Engineer: The target is a TraR/DksA family transcriptional regulator from Gammaproteobacteria.

Target sequence: MLSDKQVKHYYQKLMTLKQELQDDIELAQDSAKTVELDQTSTGRVSRGDALQQQAMAKAGLERDQKRFIKVIKALSRISDDDYGWCLRCDEPISEKRLEIMPEAEFCIDCEAKKETQQS

Starting nanobody: DVQLVESGGGLVQPGGSLRLSCAASGFTFSDYTHGWFRQAPGKEREFIGGIMPLGGPTYYAVSVKGRFTISRDNSKNTLYLQMNSLRPEDTAVYYCAAGESLRLRLEEHYDYWGQGTLVTVSS

Backbone model:
């Protein structure tokens, strides 16, 4: 069970992460626009390279947006006195995992099962 | 030393709007969780909404979501509740509260309370 001091620590990490993701999403949107502008400059980037760069920028943006949603959900769970528990098995998420990934929704074991099922 | 003082209550017709203020003193306003609660006659005090510290998000009870908006002005140490589309069932004494806990929804998580301001919604 997490103490109030630990929950405040993870809250601060989540707020920092929220801001970093908002900044990264804005930059990724600008980069997607820059790649589209470069497609009009025929002497700098080939058509195939431009499509690959666009696909990579969109994939990065999608990953950041998904992570941002998890951060918002984690903040909501803190407000509901519900933070730090695996959504699948209701066991505690380890402090080591929360220190690296405060937005985590699943313990390491349940996350591994989720990844196996999707593969 | 901590004081919370609500103001802005009064009589308003159904469908009307009202803005409540909560002036705070005696603590670092942005470091605290702030909440609005209300108590209708004969009922228990209920959570309406709250705002988490350090520029954090706001959360609302289902009964008021979309009609009520919480905001803060850190330079004035003041919490606001904008109430729109008011209904007779919104009639209650409205309280602001502050706490060190990040847990918003239950009144036991709040350390400081105002004395309340009455809102009456009636024709």
């Amino acid at each position: 069970m997490l103490s109030d001091k630990q929950v405040k620590h993870y809250y601060q990490k989540l707020m920092t992460l929220k801001q970093e993701l908002q900044d990264d999403i804005e930059l990724a949107q600008d980069s997607a626009k820059t790649v589209e502008l470069d497609q009009t400059s025929t002497g700098r980037v080939s058509r195939g390279d431009a499509l690959q760069q666009q696909a990579m920028a969109k994939a990065g943006l999608e990953r950041d947006q998904k992570r941002f949603i998890k951060v918002i959900k984690a903040l909501s769970r803190i407000s509901d006195d519900d933070y730090g528990w695996c959504l699948r098995c209701d066991e505690p998420i380890s402090e080591k995992r929360l220190e690296i990934m405060p937005e985590a929704e699943f313990c390491i074991d349940c996350e591994a099962k989720k990844e196996t099922q999707q593969s | 030393d901590v004081q919370l003082v609500e103001s802005g209550g009064g009589l308003v017709q159904p469908g009307g709007s009202l803005r409540l203020s909560c002036a705070a003193s005696g603590f670092t306003f942005s470091d605290y969780t702030h909440g609005w609660f209300r108590q209708a006659p004969g009922k228990e005090r209920e959570f309406i909404g709250g705002i988490m510290p350090l520029g954090g998000p706001t959360y609302y009870a289902v009964s008021v979501k979309g009609r009520f908006t919480i905001s803060r002005d850190n330079s004035k140490n003041t919490l606001y509740l904008q109430m729109n589309s008011l209904r007779p069932e919104d009639t209650a004494v409205y309280y602001c509260a502050a706490g060190e806990s990040l847990r918003l929804r239950l009144e036991e998580h709040y350390d400081y309370w105002g004395q309340g301001t009455l809102v009456t919604v009636s024709s």

Analyst: All structures and binding outcomes here are predictions, with no measured affinities behind them.

Engineer: Numbering each chain sequentially, what does L102→Y do in the binder's CDR3?

Analyst: Predicted binding is improved, and this variant becomes the running best. Leucine lies against target V7, K8, Y11 and I78, while tyrosine keeps only K8 and Y11. Binder H109 gains contact with target D81, but binder M52 leaves target I78 and binder P57 leaves target L75. These contacts do not readily explain the gain.

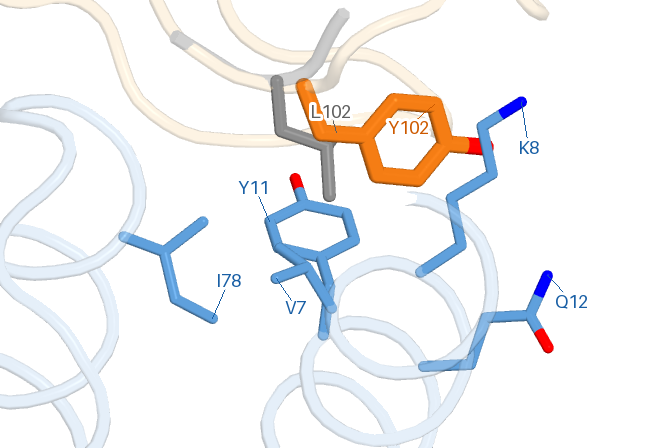
L102→Y, with the old side chain in gray, the new one in orange, and target V7, K8, Y11 and I78 in blue. Here and below, any dashes link polar atoms that lie close in one sampled model; the text goes by what most predictions agree on, which may be fewer bonds.

Engineer: What about L54→M in CDR2?

Analyst: Predicted binding is essentially unchanged, so L54 stays. Leucine grazes target Y11, Q12 and M15, whereas methionine settles against Y11. Either hydrophobic side chain seems adequate here.

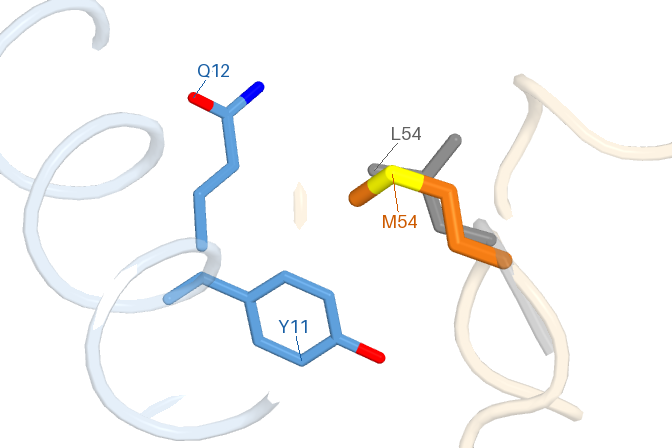
L54→M beside target Y11 and Q12.

Engineer: And R103→A in CDR3?

Analyst: The modelled interface improves, and A103 is carried forward. Arginine forms salt bridges with target D4 and D81, while alanine simply rests against D81. Binder M52 regains target I78, and binder R105 loses its close fit against target D80. Giving up salt bridges is no obvious route to a gain, though a small residue may let the loop settle more comfortably.

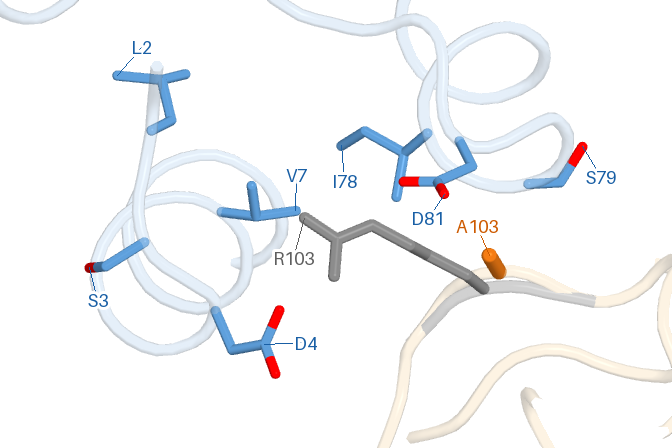
R103→A near target D4, I78, S79 and D81.

Engineer: How does E100→D in the same loop fare?

Analyst: It makes no appreciable difference to predicted binding, and E100 stays. Both residues make a backbone hydrogen bond to target K8, and aspartate adds a salt bridge to that lysine. The attraction may only repay the cost of drawing the charges away from water.

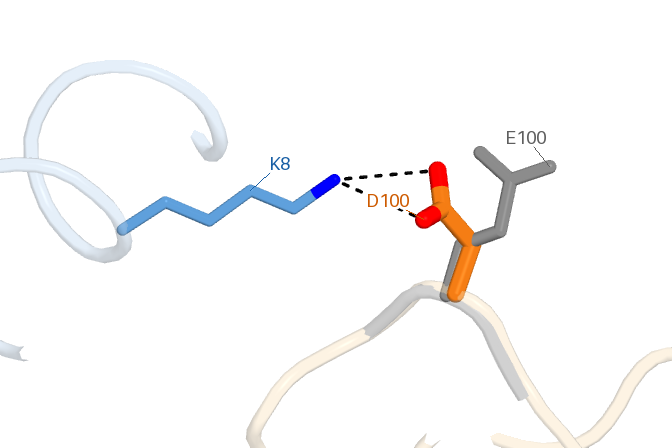
E100→D beside target K8.

Engineer: What happens with Y102→V/L104→S, both in CDR3?

Analyst: Predicted binding is greatly reduced, and neither substitution is kept. In the running best, binder Y102 lies against target K8 and Y11, while binder L104 touches target S79 and pairs with it through a backbone hydrogen bond. The variant cannot be placed reliably on the target, so its contacts are unknown. Lost hydrophobic surface is a plausible cause, but the substitutions cannot be judged separately.

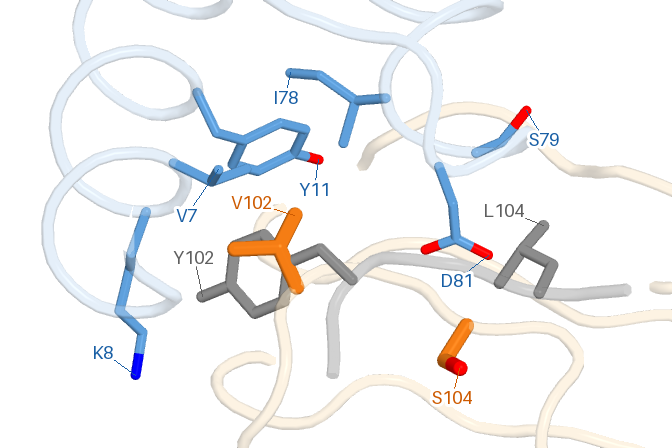
Y102→V/L104→S with target K8, Y11, I78 and S79.

Engineer: How about M52→F/G56→Y/Y59→N/Y102→N, spanning CDR2 and CDR3?

Analyst: The modelled interface deteriorates sharply, so the running best stands. F52 keeps methionine's contacts with target Y11, I78 and S79. Where glycine only skims target Y11 and M15, Y56 makes a backbone hydrogen bond to Y11 and reaches M15, K18, I72 and L75. N59 trades tyrosine's hold on target S76 and S79 for hydrogen bonds to the S79 backbone and D80. N102 touches target V7 in place of K8 and Y11.

The binder also shifts, losing the backbone hydrogen bonds from its P53 to target Y11 and from its L104 to target S79. The new contacts may come at the expense of the original seating, though no single substitution can be blamed from this variant.

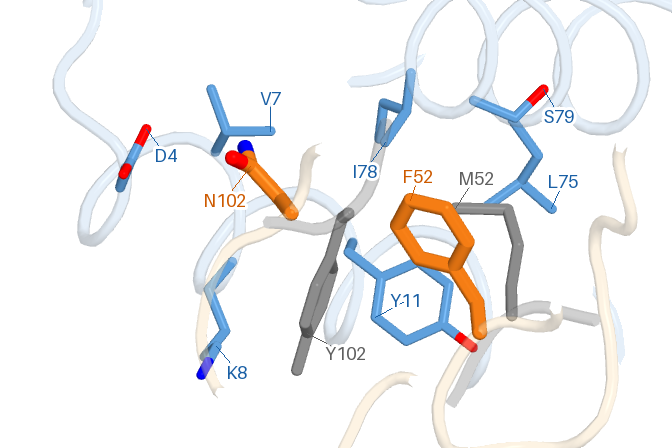
M52→F/Y102→N with target V7, K8, Y11, I78 and S79.

Engineer: What does M52→F do alone?

Analyst: It is expected to hurt badly, so M52 stays. Both side chains contact target Y11, I78 and S79. Binder Y102 even gains target I78, and binder R105 gains a backbone hydrogen bond with target S79, so the contacts leave the loss unexplained. Perhaps flexible methionine fits against these helices in a way a rigid ring cannot.

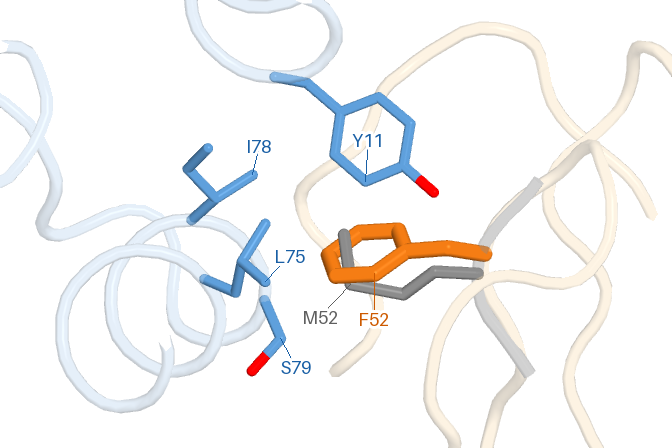
M52→F among target Y11, L75, I78 and S79.

Engineer: And H34→F/A103→R/L104→I/H109→S, in CDR1 and CDR3?

Analyst: Predicted binding falls steeply, and the set is dropped. Beforehand, binder H34 has no consistent target contact, A103 sits against target D81, L104 pairs with target S79, and H109 brushes target D81. No dependable bound arrangement emerges for the variant, so the cause cannot be traced.

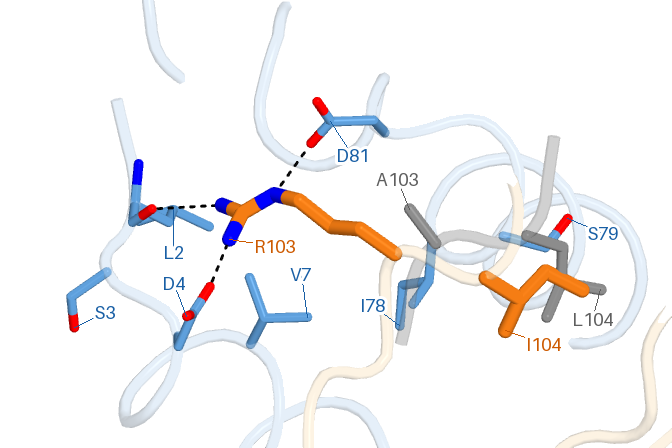
A103→R/L104→I near target D4, I78, S79 and D81.

Engineer: What comes of G56→A in CDR2?

Analyst: Predicted binding is strongly reduced, and glycine stays. Glycine lightly touches target Y11 and M15, while alanine makes a backbone hydrogen bond to Y11. Binder L54 gains such a bond too, but binder P53 loses its own, and binder E100 loses its bond to target K8. The same exchange between P53 and L54 appears in the variant containing G56→Y, suggesting that a side chain here disturbs a loop shape that glycine permits.

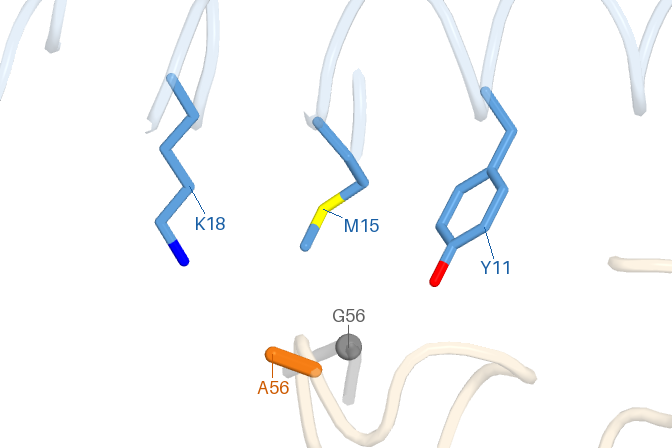
G56→A beside target Y11, M15 and K18.

Engineer: And Y59→L, also in CDR2?

Analyst: The modelled interface deteriorates, so Y59 is retained. Tyrosine lies along target S76 and S79 and hydrogen-bonds to the S76 backbone. Leucine scarcely reaches S79. It probably lacks both the reach and the hydroxyl that suit this polar stretch of helix.

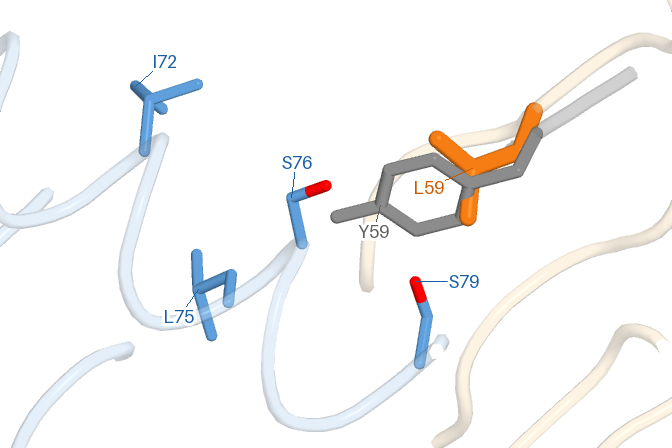
Y59→L next to target L75, S76 and S79.

Engineer: What about M52→L/E100→L/Y102→L/H109→S?

Analyst: Together they are expected to hurt severely, and none is adopted. In the running best, binder M52 and Y102 both meet target Y11, binder E100 bonds to target K8, and binder H109 grazes target D81. The variant's placement is too uncertain to show what replaces those contacts or which substitution matters most.

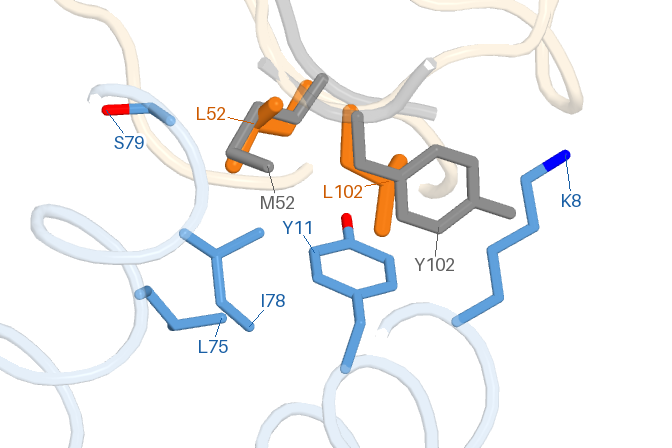
M52→L/Y102→L with target K8, Y11, I78 and S79.

Engineer: How does Y102→L/H109→R compare?

Analyst: Predicted binding is improved, making this the running best. The restored leucine contacts target V7 and I78 as well as K8 and Y11. Where histidine hardly reaches target D81, arginine forms salt bridges with both D4 and D81. Binder P57 also meets target M15, and binder R105 gains contact and a backbone hydrogen bond with target S79.

A long, positive side chain suits that acidic patch. Since tyrosine outperforms leucine at 102 in the starting design, R109 is the likelier source of the gain, but no variant isolates it.

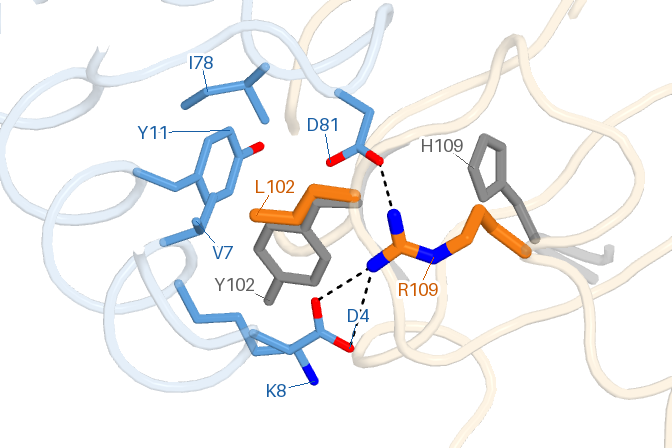
Y102→L/H109→R with target D4, V7, K8, Y11, I78 and D81.

Engineer: What is the effect of T33→S/E100→Y/L104→V/L106→R?

Analyst: The combination is expected to help, and all of it enters the running best. Position 33 in CDR1 has no stable target contact before or after. In CDR3, Y100 keeps the backbone hydrogen bond to target K8 and now also lies against D4 and K8. V104 preserves leucine's contact and backbone pairing with target S79. R106 touches target D80 as well as D81, which leucine already reaches.

Elsewhere, binder D31 gains a backbone hydrogen bond to target K8, and binder L54 and R109 settle against target Y11 and D81, respectively. Added aromatic surface and a more positive loop near the aspartates could both contribute, but the credit belongs to the set.

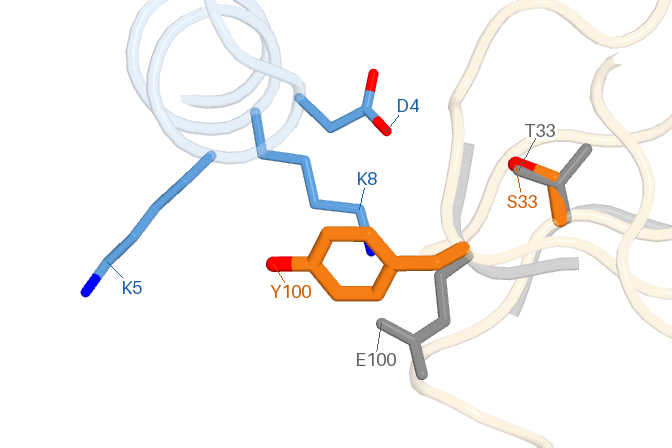
T33→S/E100→Y with target D4, K5 and K8.

Engineer: What does R105→D do in CDR3?

Analyst: The modelled interface deteriorates markedly, and R105 stays. Arginine pairs with the backbone of target S79 and rests against S79 and D80. Aspartate loses those contacts and puts a negative charge near D80, so repulsion is a likely cause. Binder R106 also pulls away from target D80, R109 fits less closely against target D81, and P57 leaves target M15.

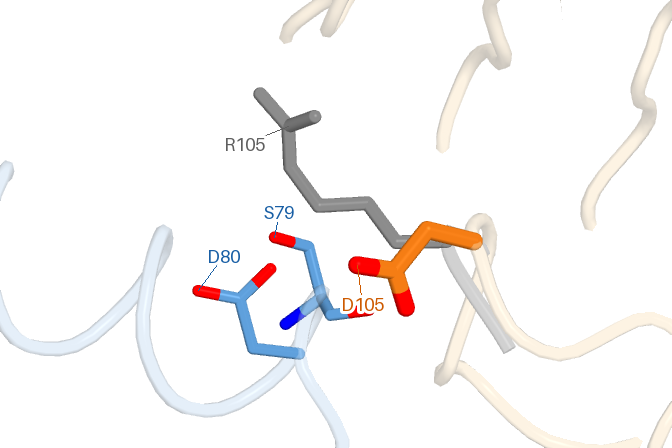
R105→D beside target S79 and D80.

Engineer: And R106→K next door?

Analyst: Predicted binding is about the same, so the running best keeps R106. Lysine contacts target D80 and D81 just as arginine does, while binder R105 swaps close contact with D80 for a salt bridge. Either long, positive side chain appears to serve.

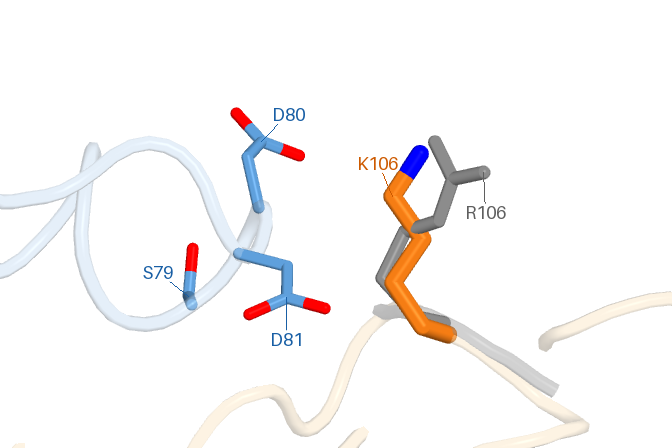
R106→K near target S79, D80 and D81.

Engineer: How about V104→N?

Analyst: Predicted binding is greatly reduced, and valine stays. Valine sits against target S79 with a hydrogen bond between their backbones, whereas asparagine loses the bond and only skims that serine. Binder R105 gains a salt bridge to target D80, but binder L54, P57 and R106 lose contact with target Y11, M15 and D80, respectively. A hydrophobic side chain may help hold the backbone in position, although the variant containing isoleucine suggests that this is no guarantee.

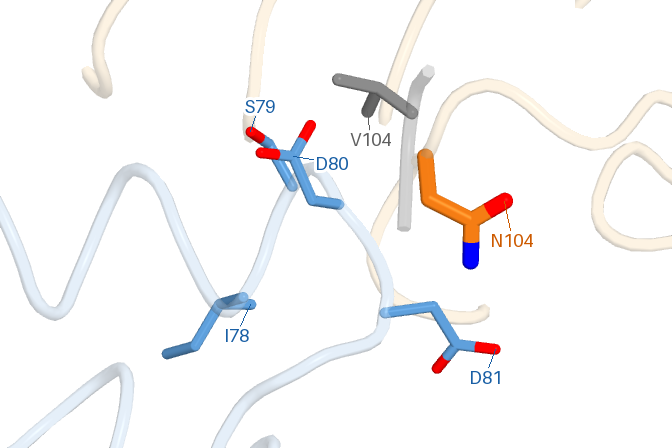
V104→N with target I78, S79, D80 and D81.

Engineer: Which design is best overall?

Analyst: It carries T33→S/E100→Y/R103→A/L104→V/L106→R/H109→R, with position 102 back at leucine. Its predicted binding is much better than the starting nanobody's, and its interface is modelled with confidence.

Final sequence: DVQLVESGGGLVQPGGSLRLSCAASGFTFSDYSHGWFRQAPGKEREFIGGIMPLGGPTYYAVSVKGRFTISRDNSKNTLYLQMNSLRPEDTAVYYCAAGYSLAVRREERYDYWGQGTLVTVSS

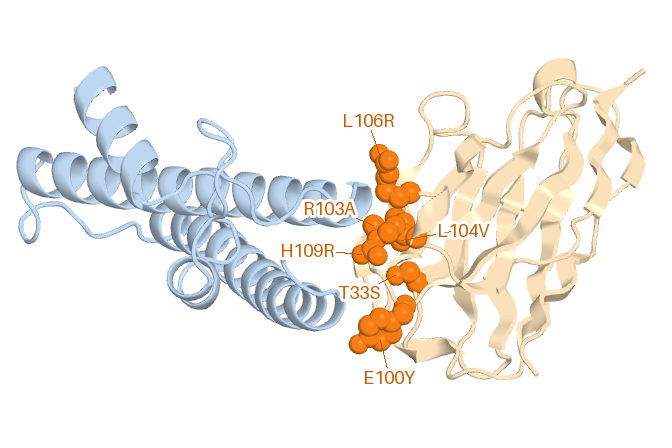
The whole final complex, with the target in pale blue, the binder in pale orange, and side chains that differ from the start as orange spheres.

Engineer: What does this target want from a binder?

Analyst: The predictions favor hydrophobic cover over the helical surface around target Y11 and I78, supplied by methionine at binder position 52 and leucine or tyrosine at 102. CDR2 also does best with glycine at 56 and tyrosine at 59, which in the final design hydrogen-bonds to the backbone of target L75. In CDR3, valine or leucine at 104 accompanies backbone pairing with target S79.

Around target D4, D80 and D81, they favor well-placed positive charge: arginine at binder positions 105 and 109, and arginine or lysine at 106. Alanine is nevertheless preferred to arginine at 103. Binder Y100 fits against target D4 and K8, though support for it, for R109 and for adding charge at 106 comes only from combined substitutions.

On the binder, the predictions argue against phenylalanine at 52, a side chain at 56, leucine at 59, a small polar residue at 104, and negative charge at 105.